The surface this nanobody covered was mostly helical: a patch of alanines, proline, leucine, valine and tryptophan, together with several polar and charged side chains and a stretch near the N-terminus. It belongs to an HPt domain-containing protein from Chromatiaceae. Nobody measured binding here, so every structure and effect described is a computed prediction.

Target sequence: MTTADIKAIHDPDLALARAGGRADVRDGTLIGLLDLLDDPTRGGLLLDVDRYSRETAVCREAAHRAVGVARQAATPQLEALLVALEEALAAGDLAAAARWGQRLPAAVEAVCTVLGGNGSSGQMSD

Starting nanobody: EVQLVESGGRLVRTGGSLRLSCAASGFTLSIFTVGWFRQAPGKEREVVAAINTIIGYTWHADFVKGRFTISRDNAKNTVYLQMNSLKPEDTAVYYCAASDDPDITISPSDYDYWGQGTQVTVSS

Predicted complex (target, then binder):
């Protein structure tokens, strides 16, 4: 994984700027994103692709909320994936939604790995 | 069908500036990353800059930081590479490439569509 790939997962300079220069806010926002996506009653339902056809409006709203948090946390790969998912759900394109949603678990895990510093240069400590 | 056409390559003096354009047709929501690559004679193709067209996130290689800037114009379905402070080492064929995957990547093997290239030559 190159330096560019690490920043695309989590960009700590951009995250710090979006946190108004406060490292505690930056770190808290990233943790909050992961908590949101771990909770099936909030954003975690997005990891269950089978729900997209049955609960399209709920999933669309959850994706919309998750986009905003991913943007604030400066997680560009996850943000782009969530934007693509939200747009597919809004268009009723369930095949595209499933394609994007199937990638969410790996994208979330990549953020977790960067936070743990496991196997890549950690960017969470400014 | 996605078609990418580069333009703007020409001969320019050291220290000069040049703007490359990559015009896409058939470009849709399925095209999420656009990259500029270059290949000098006898060298491997290398990434210069990339942009995620959905969120506008950009990446630049260290050897061009401060000199080159990737940008997009969604209304024209076009991605640009502004090249300033050009050096003879920048002489190469420049290619734009696109991926229909929202992941940001710098590996050429992750790009599905390629233009035919535009020659940039920087004289001393």
């Amino acid at each position: 994984m190159t330096t560019a790939d690490i920043k695309a997962i989590h960009d700590p300079d951009l995250a710090l700027a979006r946190a108004g220069g406060r490292a505690d806010v930056r770190d808290g926002t990233l943790i909050g994103l992961l908590d949101l996506l771990d909770d099936p009653t909030r954003g975690g339902l997005l990891l269950d692709v089978d729900r997209y056809s049955r609960e399209t409006a709920v999933c669309r709203e959850a994706a919309h909320r998750a986009v905003g948090v991913a943007r604030q946390a400066a997680t560009p790969q996850l943000e782009a994936l969530l934007v693509a998912l939200e747009e597919a759900l809004a268009a009723g394109d369930l095949a595209a939604a499933a394609r994007w949603g199937q990638r969410l678990p790996a994208a979330v895990e990549a953020v977790c790995t960067v936070l743990g510093g496991n196997g890549s240069s950690g960017q969470m400590s400014d | 069908e996605v078609q990418l056409v580069e333009s703007g390559g020409r001969l320019v003096r050291t220290g000069g500036s040049l703007r490359l354009s990559c015009a896409a047709s058939g470009f849709t929501l399925s095209i999420f990353t656009v990259g500029w690559f270059r290949q000098a004679p006898g060298k491997e193709r290398e990434v210069v800059a990339a942009i995620n067209t959905i969120i506008g996130y950009t990446w630049h290689a260290d050897f061009v930081k401060g000199r080159f800037t990737i940008s997009r114009d969604n209304a024209k379905n076009t991605v640009y590479l502004q090249m300033n402070s050009l050096k003879p080492e920048d002489t190469a064929v420049y290619y734009c490439a696109a991926s229909d995957d929202p992941d940001i990547t710098i590996s050429p093997s992750d790009y599905d569509y390629w233009g035919q290239g535009t020659q940039v030559t920087v004289s001393s």

Numbering runs sequentially along each chain and does not follow an antibody scheme. Each variant was made from the best design so far and compared with it.

The first mutation, P102A, replaced a CDR3 proline that rested against the target's Leu81 and Trp100. It left the nanobody a weaker predicted binder. The variant could not be placed with confidence, so its contacts were unknown. Alanine offers less nonpolar surface than proline and frees the backbone, and either change may have mattered.

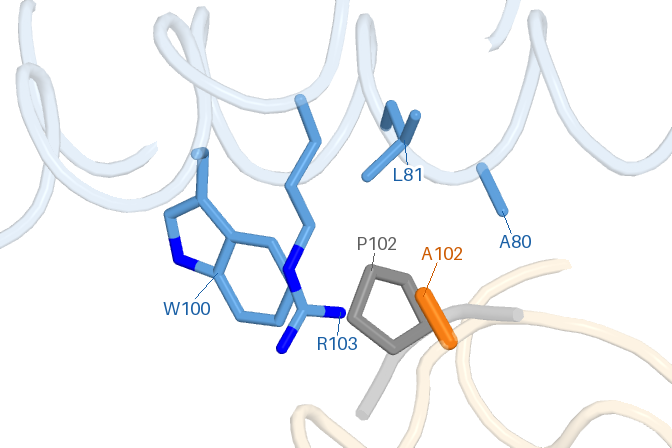
P102A beside target Ala80, Leu81, Trp100 and Arg103, with the old side chain gray, the new one orange and target residues blue. Only one of the repeated predictions is pictured each time, with dashes for its possible hydrogen bonds; the text goes by what most predictions agree on, which may be fewer bonds.

P102F put an aromatic ring in place of the same proline, next to target Leu81 and Trp100. This variant was predicted to engage the target far less tightly than the starting design. No reliable pose emerged, but phenylalanine was plausibly too bulky, and like alanine it gave up proline's backbone constraint.

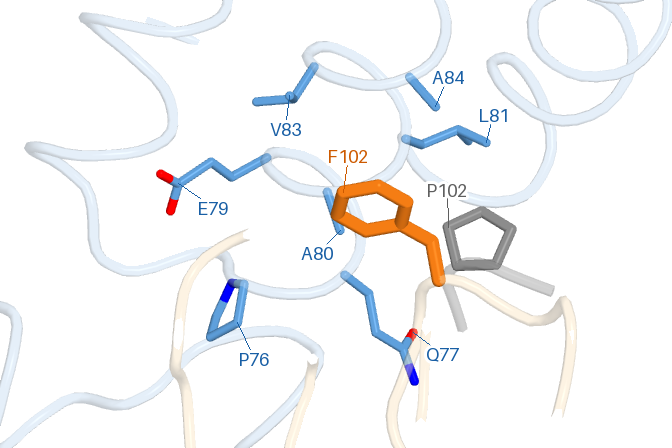
P102F laid onto the earlier design's pose, near target Gln77, Ala80, Leu81 and Ala84.

In CDR2, N52D changed an asparagine that only grazed target Ala80. In the model, it appeared to compromise binding. The aspartate's position was uncertain. Since the two residues are nearly the same size, the new charge or the loss of a hydrogen bond donor was a likelier cause than crowding.

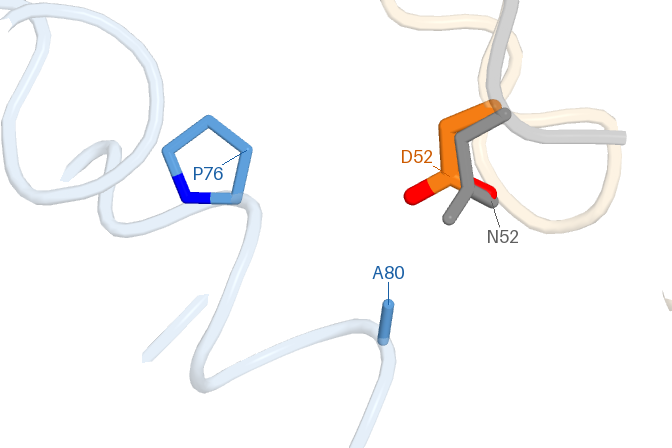
N52D overlaid on the earlier pose, with target Pro76 and Ala80.

I55V trimmed one carbon from a CDR2 isoleucine that lay across target Pro76, Glu79 and Ala80. The predicted effect on binding was a decrease. There was no dependable pose to inspect, though valine may have been too short to fill the space as isoleucine did.

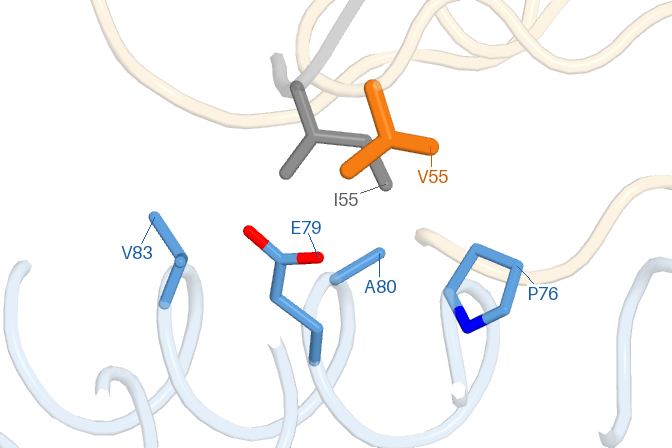
I55V with target Pro76, Glu79, Ala80 and Val83.

D100S replaced the CDR3 aspartate that formed a salt bridge with target Arg99. The result was a weaker binder in the prediction. Its placement was unresolved, but a neutral serine cannot form an ion pair, which suggested that the charge had been useful.

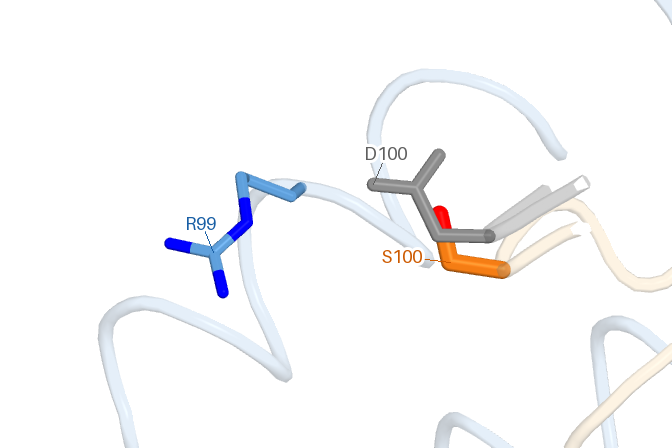
D100S with target Arg99.

I55F swapped the isoleucine on target Pro76, Glu79 and Ala80 for a flat aromatic side chain. The nanobody bearing it was modelled as binding far less tightly than the starting design, and it had no trustworthy pose. Taken with the valine result, this implied that shape mattered here as well as hydrophobicity.

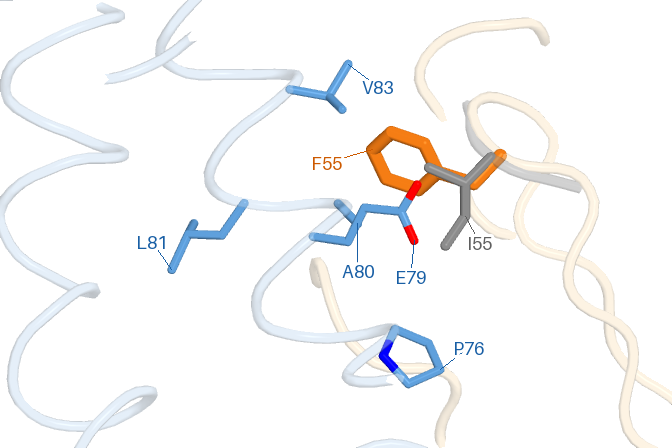
I55F laid onto the earlier pose, among target Pro76, Glu79, Ala80, Leu81 and Val83.

I104E introduced a charge in CDR3, where Ile104 touched target Ala8 and hydrogen bonded through its backbone to target Gln77. The calculation suggested that it impaired binding. The new contacts could not be established. Glutamate could in principle keep a backbone bond, so the likelier problem was a carboxylate in a partly nonpolar setting.

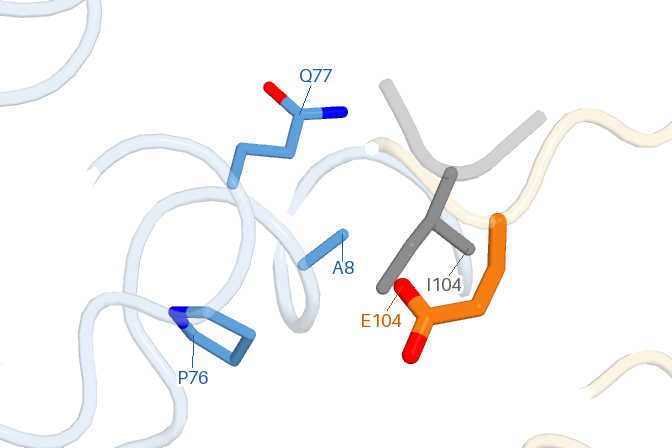
I104E overlaid on the earlier pose, with target Ala8, Pro76 and Gln77.

I55W brought tryptophan to the position that contacted target Pro76, Glu79 and Ala80. Predicted binding fell sharply, again without a credible pose. With a smaller residue worse and both aromatics much worse, this site seemed to be a close fit that tolerated extra bulk least of all.

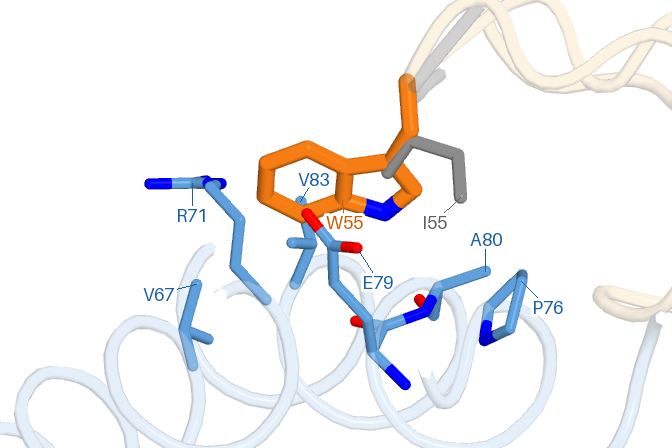
I55W laid onto the earlier pose, near target Val67, Arg71, Pro76, Glu79, Ala80 and Val83.

P102M exchanged the proline on target Leu81 and Trp100 for a long, flexible, nonpolar side chain. It made the nanobody a weaker predicted binder, and the model did not settle on an arrangement. Methionine adapts to many hydrophobic sites, so this pointed to a need for proline's compact shape or its rigidity.

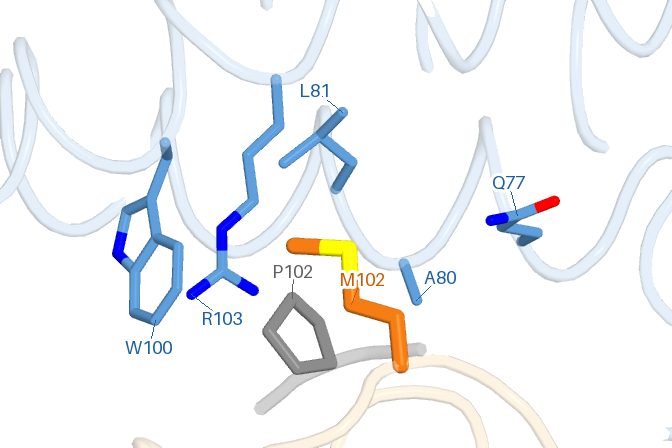
P102M with target Gln77, Ala80, Leu81, Trp100 and Arg103.

D103V put valine in place of the binder's Asp103, a CDR3 residue that formed a salt bridge with the target's Arg103. This variant was predicted to engage the target far more tightly than the starting design, and it became the best design so far. Val103 sat against target Gln77 and Leu81.

The surrounding contacts shifted too. Binder Pro102 gained target Ala84 and lost Leu81, while binder Phe32 and Ile104 lost their packing on target Trp100 and Ala8, respectively. A charged group pays to shed water beside a leucine, and the salt bridge may not have repaid that cost, whereas valine could cover the nonpolar surface cheaply.

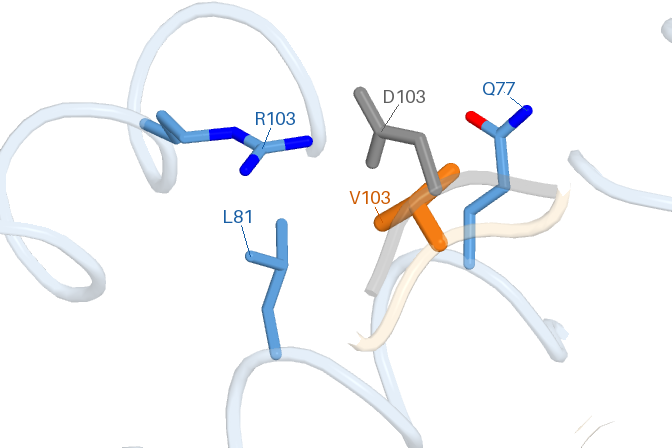
D103V with target Gln77, Leu81 and Arg103.

P102F was then made on the D103V design, where the proline contacted target Ala80, Ala84 and Trp100. In the prediction it appeared to compromise binding severely. As before, the variant could not be positioned reliably. Having valine next door had apparently done nothing to make an aromatic ring acceptable.

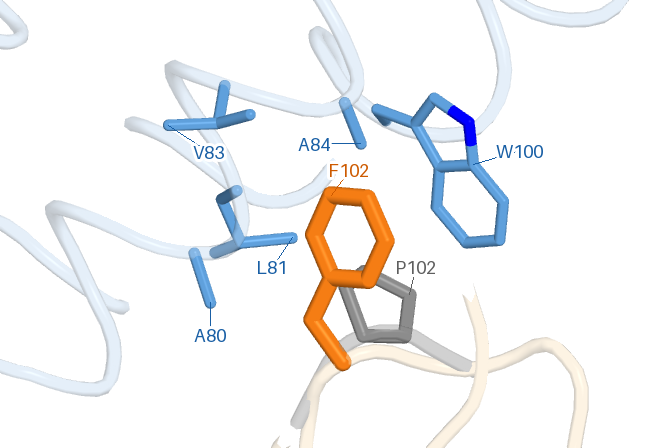
P102F laid onto the earlier design's pose, with target Ala80, Leu81, Val83, Ala84 and Trp100.

I106Y changed a CDR3 isoleucine that, in the D103V design, leaned on target Met1. The computed effect on binding was an increase, and D103V/I106Y was carried forward. Tyr106 only brushed target Asp5, so the contacts did not explain the gain. A partly polar ring may simply have suited this edge of the interface better than an aliphatic chain.

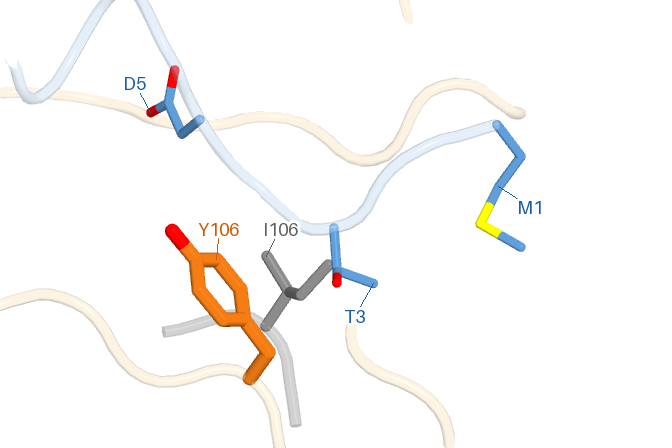
I106Y with target Met1, Thr3 and Asp5.

Y106L replaced that tyrosine, with its light touch on target Asp5, by leucine. This left a weaker binder in the model, so tyrosine stayed. Leu106 made only glancing contact with target Thr2, and binder Tyr57 gained a hydrogen bond to target Asp11. Both aliphatic residues had now ranked below tyrosine, although the contacts offered no clear reason.

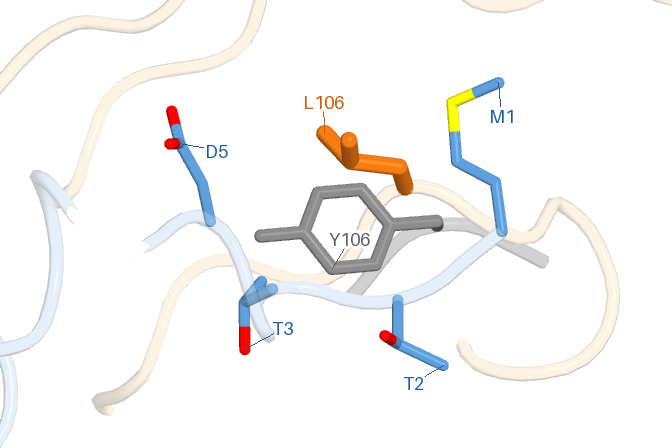
Y106L with target Met1, Thr2, Thr3 and Asp5.

P102A was made on D103V/I106Y, in which the proline nestled among target Ala80, Leu81, Ala84 and Trp100. The variant was expected to hold the target far less tightly than the best design so far. Its binding geometry was uncertain, but alanine probably could neither fill that hollow nor hold the loop in shape as proline did.

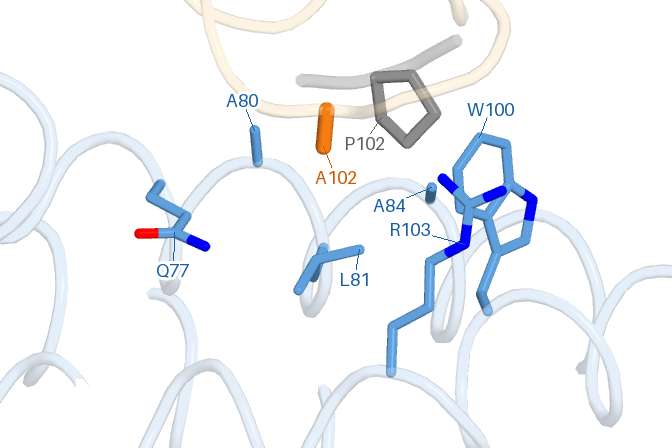
P102A with target Gln77, Ala80, Leu81, Ala84, Trp100 and Arg103.

Y57D altered a CDR2 tyrosine that lay against target Ala8 and Pro76 and hydrogen bonded to the Ala8 backbone. According to the model, it appeared to weaken binding greatly. Asp57 kept only the Pro76 contact. The short side chain presumably could not span the two segments of the target, and its charge may have been unwelcome near target Asp5.

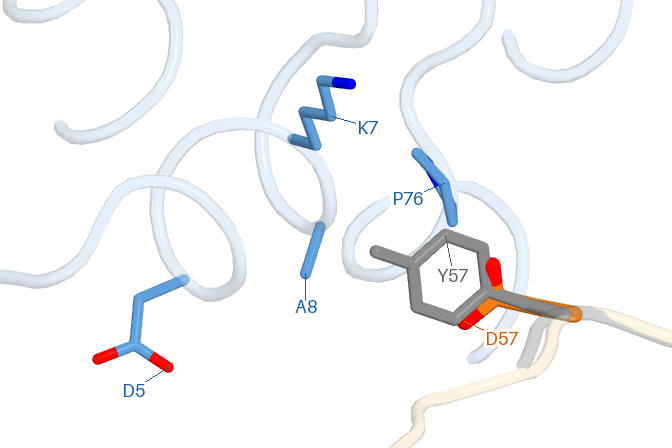
Y57D with target Asp5, Lys7, Ala8 and Pro76.

I54A shortened a CDR2 isoleucine that rested on target Val83. Predicted binding increased, and the mutation was kept alongside D103V/I106Y. Ala54 scarcely reached Val83, so added contact at this position could not account for the result. One possibility was that removing bulk let the rest of the loop sit more comfortably on the helix.

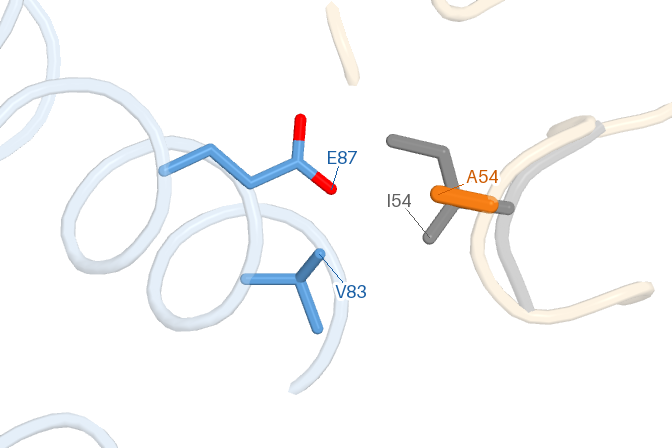
I54A with target Val83 and Glu87.

Y57N was made on that design, where Tyr57 hydrogen bonded to target Asp5 and the Ala8 backbone while lying against Ala8 and Pro76. It left the nanobody a weaker predicted binder and was not kept. Like aspartate, Asn57 retained only Pro76. Because a neutral replacement also fell short, the loss of tyrosine's reach and ring was the likely common cause.

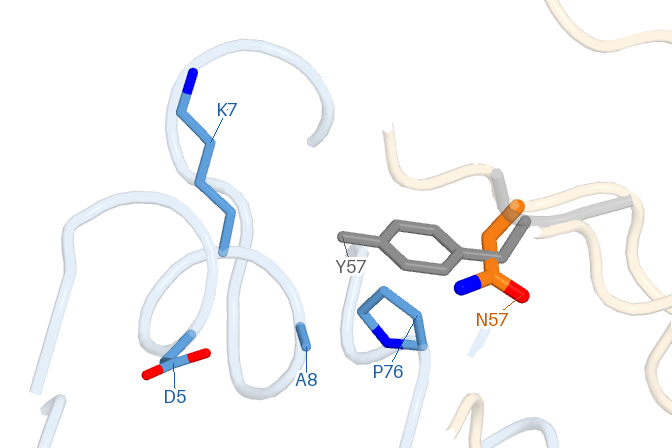
Y57N with target Asp5, Lys7, Ala8 and Pro76.

The best design overall was I54A/D103V/I106Y. Its predicted binding ranked far above that of the start, and its interface was modelled with confidence.

Final nanobody: EVQLVESGGRLVRTGGSLRLSCAASGFTLSIFTVGWFRQAPGKEREVVAAINTAIGYTWHADFVKGRFTISRDNAKNTVYLQMNSLKPEDTAVYYCAASDDPVITYSPSDYDYWGQGTQVTVSS

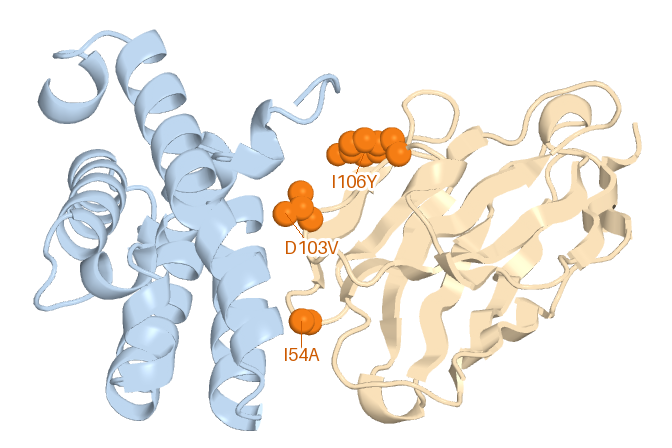
The whole final complex, with the target pale blue, the binder pale orange and the side chains of I54A/D103V/I106Y as orange spheres.

For this target, the predictions favored compact nonpolar side chains fitted closely to the helical surface from Pro76 to Ala84. In the binder's CDR3, that meant Pro102 against target Ala80, Leu81, Ala84 and Trp100, and Val103 against target Gln77 and Leu81. In CDR2, it meant Ile55 across target Pro76, Glu79, Ala80 and Val83, with a small residue beside it at position 54. Binder Tyr57 supplied a ring for target Ala8 and Pro76, along with hydrogen bonds to Asp5 and the Ala8 backbone. Tyrosine was also preferred at binder position 106, despite making little contact. Binder Phe32 on target Ala84 and Glu87, and binder Trp59 on target Asp5, added aromatic packing, though neither was varied.

The value of charge depended on its position. Binder Asp101, also never varied, kept its salt bridge to target Arg103, and aspartate was preferred to serine at binder position 100, where it initially paired with target Arg99. By contrast, the predictions disfavored the acidic residues tried at binder positions 52, 57, 103 and 104. They also argued against replacing Pro102, shortening Ile55 or Tyr57, and especially against putting aromatic bulk at binder positions 55 or 102.